# Redesigning a nanobody against a Chitinophaga peptidase-domain protein

The target is a Peptidase S24/S26A/S26B/S26C domain-containing protein from Chitinophaga.

Target sequence: METDPGRNSEDRYPIRMGINSVERIFKKYEVDLPVYEGNVQLGDLEQAQVAYTLKGDIYRRGDFFIALKDERMLPLWDKGDLVLLKYEDQGELIVGDRYYLLLGDGREIIGGLTKLADLIVITPENPQYGRLELKRSEVLKIYKVMEGLKREEAIREREKNM

Starting nanobody, numbered sequentially rather than by an antibody scheme: QVQLQESGGGLVQAGGSLRLSCAASEHIFSRSFGGWFRQAPGKEREFVAAIRVRIGFPYYADSVKGRFTISRDNAKRTQYLQMSSLKPEDTAVYYCAADESPTSGYDEENYVYWGQGTQVTVSS

Predicted complex (target, then binder):
């Protein structure tokens, strides 16, 4: 389904298709996503300079990468690792999923959604950071965290595309 | 029902410029891309440019990189294609397109809404 661009593991790339057909399928579903690093803020993406791009069919589920700015997601992801974000303009929040939020006061937070009731509770992976309890009205933008990419792997992926 | 309407096509000398506009009659929820495609006589329709509408990140066919610029104004539900350094090979009917799919801006199959097209003719 979402690792499947509609379309085969062994049988995702039908054996009876020639090499050119397989290549065409990969190109069709391979996305080229912008990576934002450094001091880029979610509120400023339209004005931000893209650091580089990453290509890959597994990235089609997201809209862009942003580099983590602190240790909030340790030990899962470190500062400088990338997270693949998808904008959720009408999506429902799902307890157990991870979100990256832009708050009305300009703060950006990332963590797991651990409770959804009168308040939204976002809990960072690193227990040295406290959970944050928010009213829905405090949240300006919501991005779903689709996956992470370690800095070292991001470097290798970038080199493959060069 | 959403309708797209292109404008700005016409006749222009080689080396000239045109700006195409495409307005949507209504807001399109869950939209990821705005796209431009073109079809020359006797040829298949081909990808020209796309833009991730939420973040403004553009994509271009190799044949137009450096000469064409895609943009959009979400508040006006309008997308634009600024064409510069036009060549006779750019002569085609240009179609704007809009999706409801989060997959890819390159493939015309991902686009649900299409304009009627606007003619661009580049003379020598």
């Amino acid at each position: 389904m979402e690792t499947d661009p509609g379309r085969n593991s062994e049988d995702r790339y039908p054996i009876r298709m020639g090499i050119n057909s397989v290549e065409r399928i990969f190109k069709k579903y391979e996305v080229d996503l912008p990576v934002y690093e450094g001091n880029v803020q979610l509120g400023d993406l339209e004005q931000a300079q893209v650091a580089y791009t990453l290509k890959g069919d597994i990235y089609r589920r997201g809209d862009f990468f942003i580099a983590l700015k602190d240790e909030r997601m340790l030990p899962l992801w470190d500062k400088g690792d990338l997270v693949l974000l998808k904008y959720e303009d009408q999506g429902e929040l799902i307890v157990g999923d991870r979100y990256y939020l832009l708050l009305g006061d300009g703060r950006e937070i990332i963590g797991g959604l651990t409770k959804l009731a009168d308040l939204i509770v976002i809990t960072p992976e690193n227990p040295q950071y406290g959970r944050l309890e928010l009213k829905r009205s405090e949240v300006l933008k919501i991005y779903k965290v689709m996956e992470g990419l370690k800095r070292e792997e991001a470097i290798r992926e970038r080199e493959k595309n060069m | 029902q959403v309708q797209l309407q292109e404008s700005g096509g016409g006749l222009v000398q080689a080396g000239g410029s045109l700006r195409l506009s495409c307005a949507a009659s209504e807001h399109i929820f869950s939209r990821s891309f705005g796209g431009w495609f073109r079809q020359a006589p006797g040829k298949e329709r081909e990808f020209v440019a796309a833009i991730r509408v939420r973040i403004g990140f553009p994509y271009y066919a190799d044949s137009v990189k450096g000469r064409f610029t895609i943009s959009r104004d979400n508040a006006k539900r309008t997308q634009y294609l600024q064409m510069s350094s036009l060549k006779p090979e750019d002569t085609a009917v240009y179609y704007c397109a809009a999706d409801e799919s989060p997959t890819s801006g390159y493939d015309e199959e991902n686009y649900v809404y299409w304009g009627q097209g606007t003619q661009v003719t580049v003379s020598s």

All structures and binding outcomes here are computed predictions, not measurements.

## 1. F29->H, R52->I, I55->Y

Replacing F29 in the binder's CDR1, along with R52 and I55 in CDR2, gives a far poorer predicted binder than the parent, here the starting design. In the parent, F29 rests against target Q90, R52 forms a salt bridge with target D63, and I55 meets target F64. The variant cannot be placed reliably, so its contacts are unknown. Losing a charge pair and enlarging a hydrophobic contact residue could both contribute.

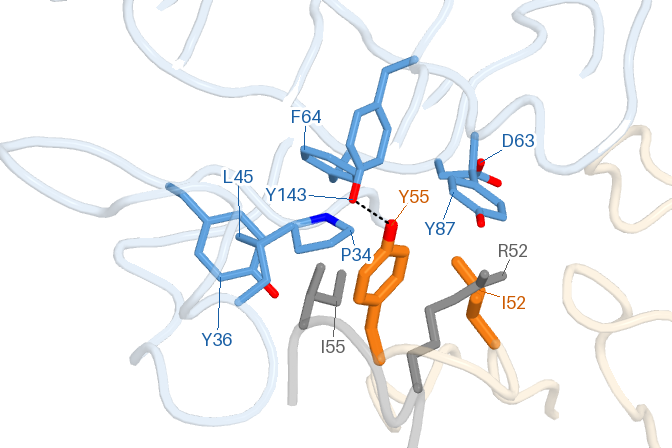
I55->Y and R52->I near target D63 and F64, with old side chains gray, new ones orange and target residues blue. These views use one predicted model apiece and draw its polar contacts as dashes; some don't hold up in repeat predictions, and the text doesn't count them.

## 2. F29->S, S30->G, F57->Y

With F29->S and S30->G in CDR1 and F57->Y in CDR2, the variant ranks lower. The smaller CDR1 residues give up target Q90 and a marginal contact with target D89. Binder Y57 keeps its ring against target P34 and V50 but leaves T53. As the binder shifts, its R54 takes over from R52 in pairing with target D63. Reduced CDR1 contact may explain the drop, and the parent stays.

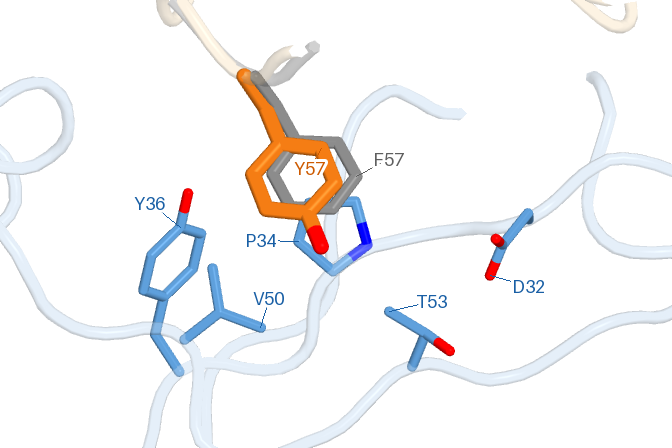
F57->Y beside target P34, V50 and T53.

## 3. R54->Y, I55->L, Y106->G

This variant combines R54->Y and I55->L in CDR2 with Y106->G in CDR3, and ranks far lower. No dependable complex is predicted. Tyrosine cannot reproduce the salt bridge from binder R54 to target D89, and leucine presents a different shape to target F64. Binder Y106 has no consistent contact in the parent, though glycine there could loosen the loop.

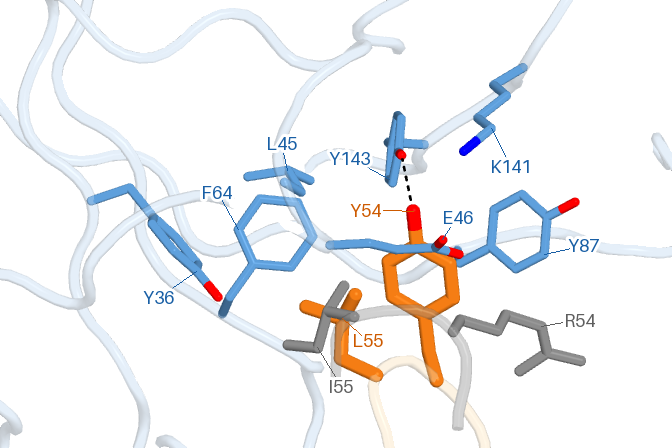
R54->Y and I55->L near target F64 and Y87.

## 4. I55->V, D107->M, E109->Y

A far poorer predicted binder results from I55->V in CDR2 with D107->M and E109->Y in CDR3. Both acidic residues meet target K28 in the parent, E109 through a salt bridge. The variant removes both charges and shortens the side chain facing target F64. It has no reliable pose to show which loss matters.

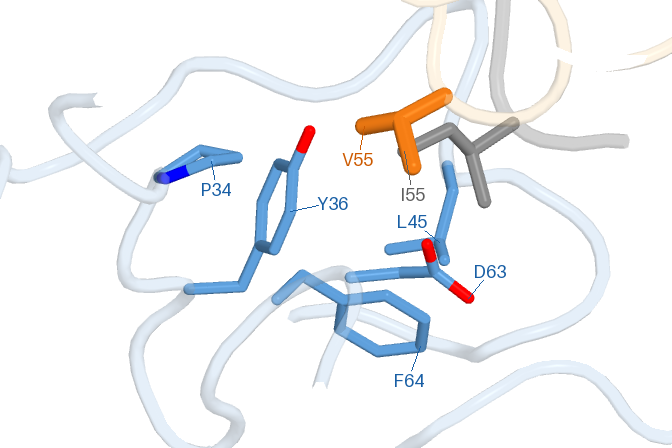
I55->V among target P34, D63 and F64.

## 5. F57->Y, T103->G, D107->V

Combining F57->Y in CDR2 with T103->G and D107->V in CDR3 makes a far better predicted binder, which becomes the parent. Binder Y57 again lies on target P34 and V50. Position 103 moves from grazing target R60 to grazing target K28, Y29 and V31, while V107 reaches target K27 as well as K28.

In the shifted pose, binder S104 makes a backbone-to-backbone hydrogen bond with target K28, and binder N110 also bonds to that backbone. Binder I55 adds contact with target D63, although R54 loses its salt bridge to target D89. Glycine's flexibility and valine's fit against the lysines' hydrocarbon stems may help CDR3 settle, but no replacement is tested alone.

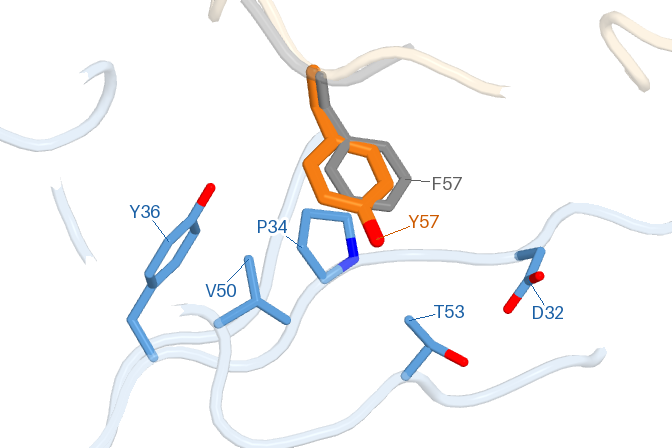
F57->Y with target P34, Y36, V50 and T53.

## 6. G103->T, S104->A, E108->K

These three CDR3 replacements rank far below the new parent. Binder A104 loses the backbone hydrogen bond to target K28, T103 makes only glancing contacts, and position 108 still has no regular partner. The pose moves, separating binder I55 from target D63. Alanine has the same backbone groups as serine, so the missing bond probably reflects a change in loop shape or placement.

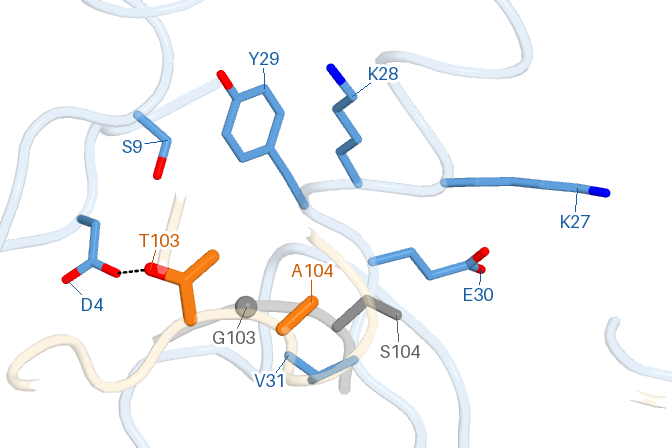
S104->A and G103->T along target K27 to V31.

## 7. R54->M, I55->K, S104->Y

The variant carrying R54->M and I55->K in CDR2 and S104->Y in CDR3 is a far poorer predicted binder. Its placement is too uncertain to read contacts from. In the parent, R54 lies against target Y87, I55 against target D63 and F64, and S104 against target K28. A charge beside the F64 ring, or a bulky residue where two backbones meet, could be disruptive.

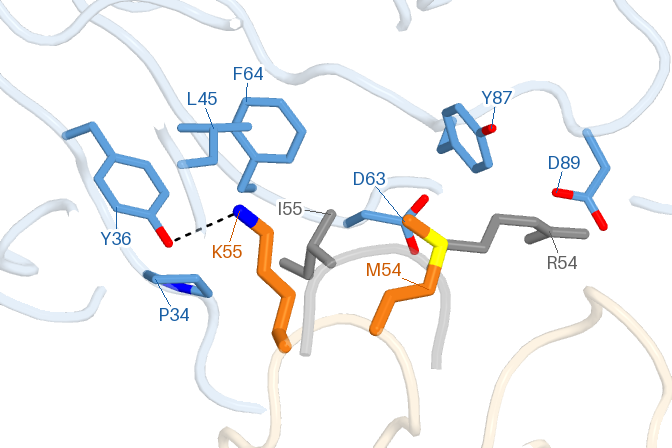
I55->K and R54->M near target D63, F64 and Y87.

## 8. I28->T, R31->I, N110->T

Pairing I28->T and R31->I in CDR1 with N110->T in CDR3 ranks far lower. Neither CDR1 position holds a target contact before or after. Binder T110 meets target Y13 instead of bonding to the backbone of target K28, and the shifted pose breaks the salt bridge between framework R72 and target E46. Threonine may lack the reach of asparagine's amide, though indirect CDR1 effects remain possible.

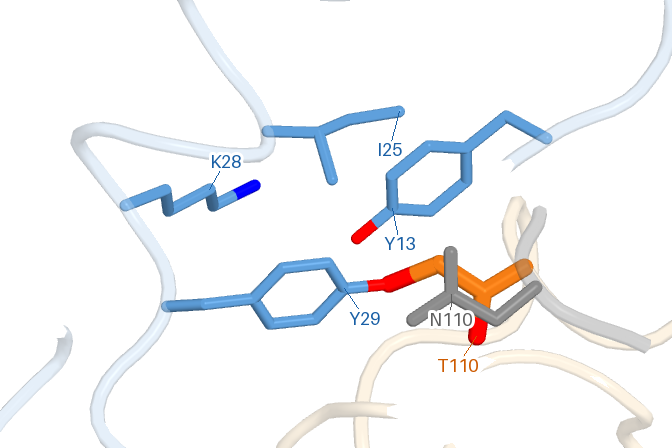
N110->T near target Y13 and K28.

## 9. R54->I, S104->Q, V107->Y

With R54->I in CDR2 and S104->Q and V107->Y in CDR3, the design is a far poorer predicted binder. Locally, the contacts look reasonable: I54 retains target Y87, Q104 bonds to the target backbone at Y29 and E30, and Y107 does so at K27 and K28. However, binder positions 104 and 110 lose their bonds to target K28, and I55 leaves target D63. New hydrogen bonds apparently need not compensate for the arrangement they displace.

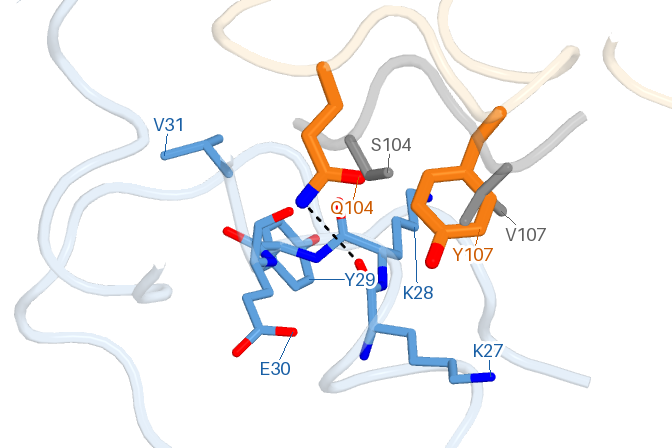
S104->Q and V107->Y beside target K27, K28, Y29 and E30.

## 10. R52->K, Y59->I, S104->I

The CDR2 replacements R52->K and Y59->I, together with S104->I in CDR3, rank far lower. Binder K52 preserves the salt bridge to target D63, but the nanobody docks differently. Its I59 touches target V31 and lacks tyrosine's hydrogen bond to the backbone of target D32. Its I104 leaves target K28 for R61, G62 and K86. Losing two attachments to the target backbone may explain the rearrangement.

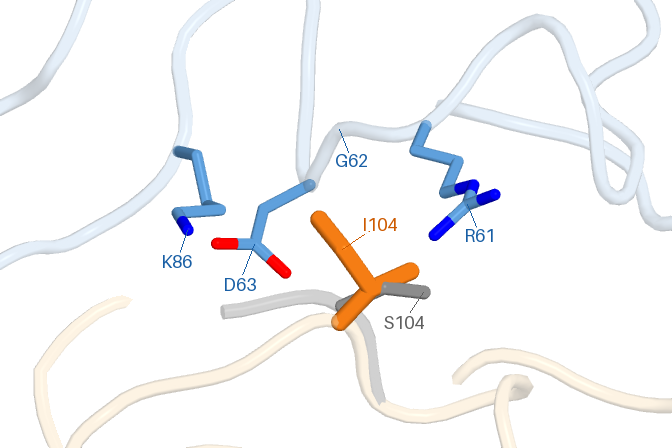
S104->I near target R61, G62 and K86, with the old binder laid onto the new pose.

## 11. I28->T, F29->S, G56->S

Introducing I28->T and F29->S in CDR1 with G56->S in CDR2 gives a poorer predicted binder. Position 28 still lacks a steady partner, and S29 retains contact with target Q90. Binder S56 hydrogen-bonds to target E46, which glycine only brushes, while binder R72 loses its salt bridge to that glutamate. Exchanging a charged partner for a neutral one may be a poor trade.

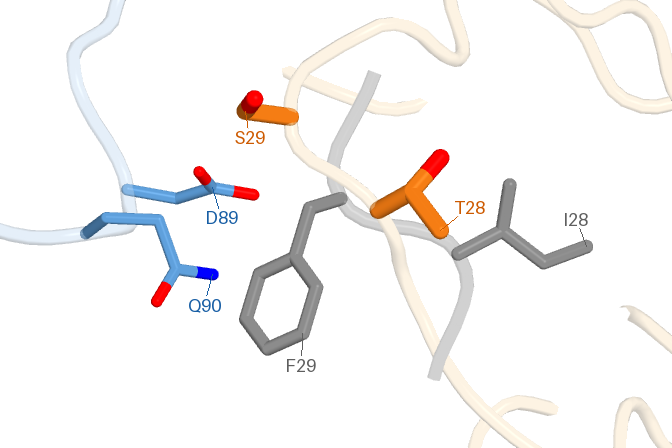
F29->S and I28->T near target D89 and Q90, with the old binder overlaid on the new pose.

## 12. I55->E, G103->K, E108->S

This variant, with I55->E in CDR2 and G103->K and E108->S in CDR3, ranks far lower. It yields no trustworthy pose. On the parent's geometry, E55 would sit near acidic target D63 and hydrophobic F64, and K103 near target K28, so like-charge repulsion is plausible at both sites. Binder E108 has no steady contact to lose.

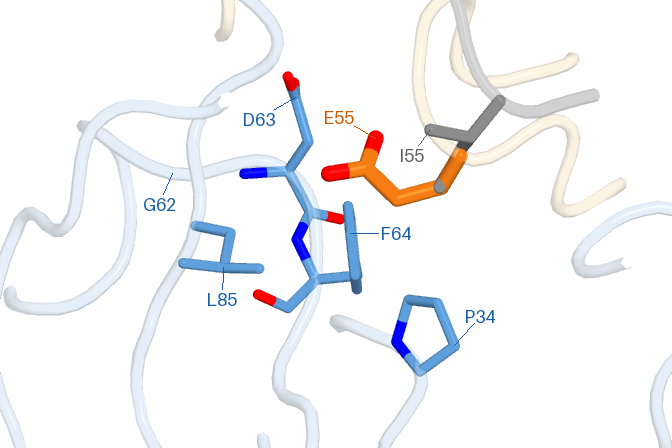
I55->E near target D63 and F64, with the variant laid onto the parent's pose.

## 13. Y57->G, Y59->E, S104->F

Replacing the two CDR2 tyrosines and CDR3 S104 produces a far poorer predicted binder. No convincing complex emerges. Glycine removes the ring that covers target P34 and V50, glutamate brings negative charge toward target D32, and phenylalanine may crowd the approach to target K28. Any of these could contribute.

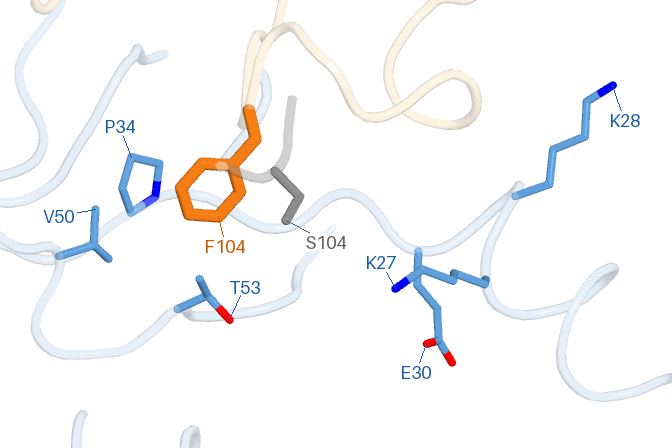
S104->F with target residues including K27, K28 and E30.

## 14. F29->S, S32->Y, P102->N

With F29->S and S32->Y in CDR1 and P102->N in CDR3, the variant ranks higher and becomes the parent. Binder P102 simply rests on target R60, whereas N102 also meets target V31 and hydrogen-bonds to the target backbone at R60 and G62. Asparagine offers a backbone NH and a side-chain amide, both absent in proline, which plausibly contributes to the gain.

The CDR1 contacts are faint: S29 leaves target Q90 and skims D89, while Y32 newly skims target R60, D63 and K86. The pose shifts, costing binder R52 its salt bridge to target D63. In exchange, framework D62 pairs with target R24, Y106 meets target F26, and V107 meets target Y13. The three replacements' contributions cannot be separated.

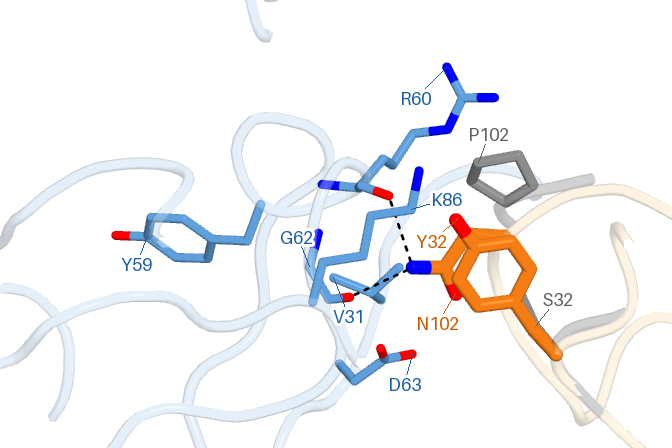
P102->N and S32->Y near target V31, R60, G62 and K86, with the old binder superimposed on the new pose.

## 15. G34->T, G56->S, N110->T

These replacements, in CDR1, CDR2 and CDR3 respectively, rank far below the parent. Position 34 remains without a steady contact, S56 only grazes target E46, and T110 loses the hydrogen bond to target K28. As the pose moves, binder S104 switches its bond from target K28 to E30, and Y57 gains target T53. The framework salt bridges to target R24 and E46 both disappear. The losses echo variants 8 and 11, suggesting that N110 and G56 help maintain the pose.

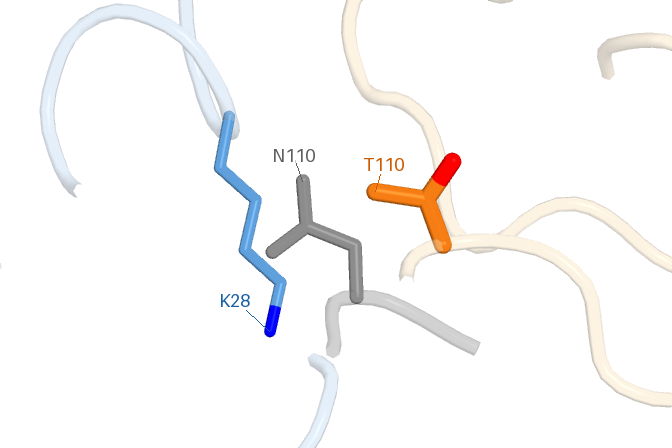
N110->T beside target K28.

## 16. H27->Y, Y59->H, V107->M

H27->Y in CDR1, Y59->H in CDR2 and V107->M in CDR3 together make a poorer predicted binder, so the parent stays. Binder Y27 preserves the hydrogen bond to target D89, but the shorter H59 loses the bond to the backbone of target D32. M107 keeps target K28 and exchanges target Y13 for R24 and K27.

Binder S104 gains bonds to the target backbone at K27 and E30, and E109 replaces D62 as the partner of target R24. Meanwhile, Y106 leaves target F26 and E109 leaves target Y13. The lost aromatic packing and D32 bond may outweigh the polar gains.

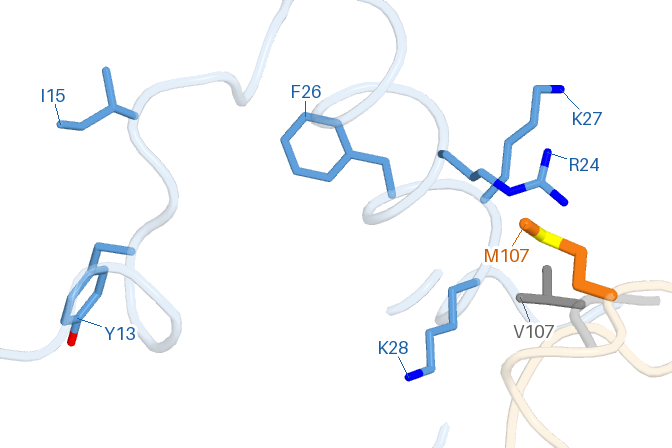
V107->M among target Y13, R24, K27 and K28.

## The resulting design

Variant 14 is the best overall and ranks far above the start, with a confidently predicted interface. It carries F57->Y, T103->G and D107->V from variant 5, plus F29->S, S32->Y and P102->N.

Final sequence: QVQLQESGGGLVQAGGSLRLSCAASEHISSRYFGGWFRQAPGKEREFVAAIRVRIGYPYYADSVKGRFTISRDNAKRTQYLQMSSLKPEDTAVYYCAADESNGSGYVEENYVYWGQGTQVTVSS

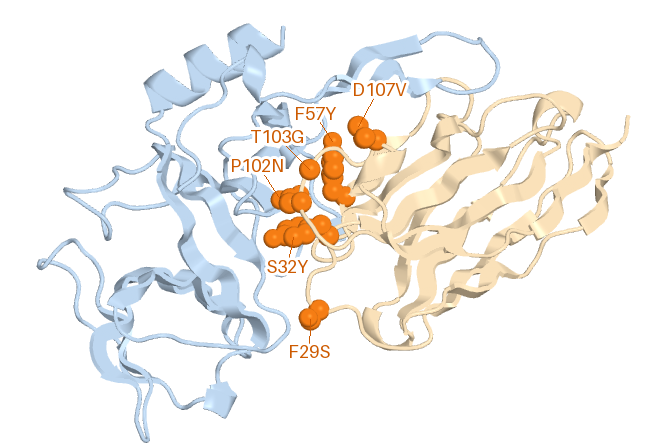
The whole final complex, with the target pale blue, the binder pale orange and side chains that differ from the start as orange spheres.

## What this target wants from a binder

The predictions favor a CDR3 that hydrogen-bonds to the target backbone, with N102 at target R60 and G62, and a small S104 and an amide-bearing N110 at target K28. Flexible G103 accompanies these bonds, while aromatic Y106 covers target M17 and F26, and compact, hydrophobic V107 meets target Y13 and K28.

In CDR2, they favor isoleucine at 55 against target P34, D63 and F64, an aromatic ring at 57 over target P34 and V50, and tyrosine at 59 reaching the backbone of target D32. Around these, binder R54, D62 and R72 supply opposite charges to target D63, R24 and E46, respectively.

The predictions argue against disturbing binder I55, Y59, S104 or N110, and against serine at 56. Every variant that replaces I55, even with leucine or valine, lacks a reliable pose. Because replacements always come in threes, these preferences are inferences, but they favor preserving this core over adding contacts that displace it.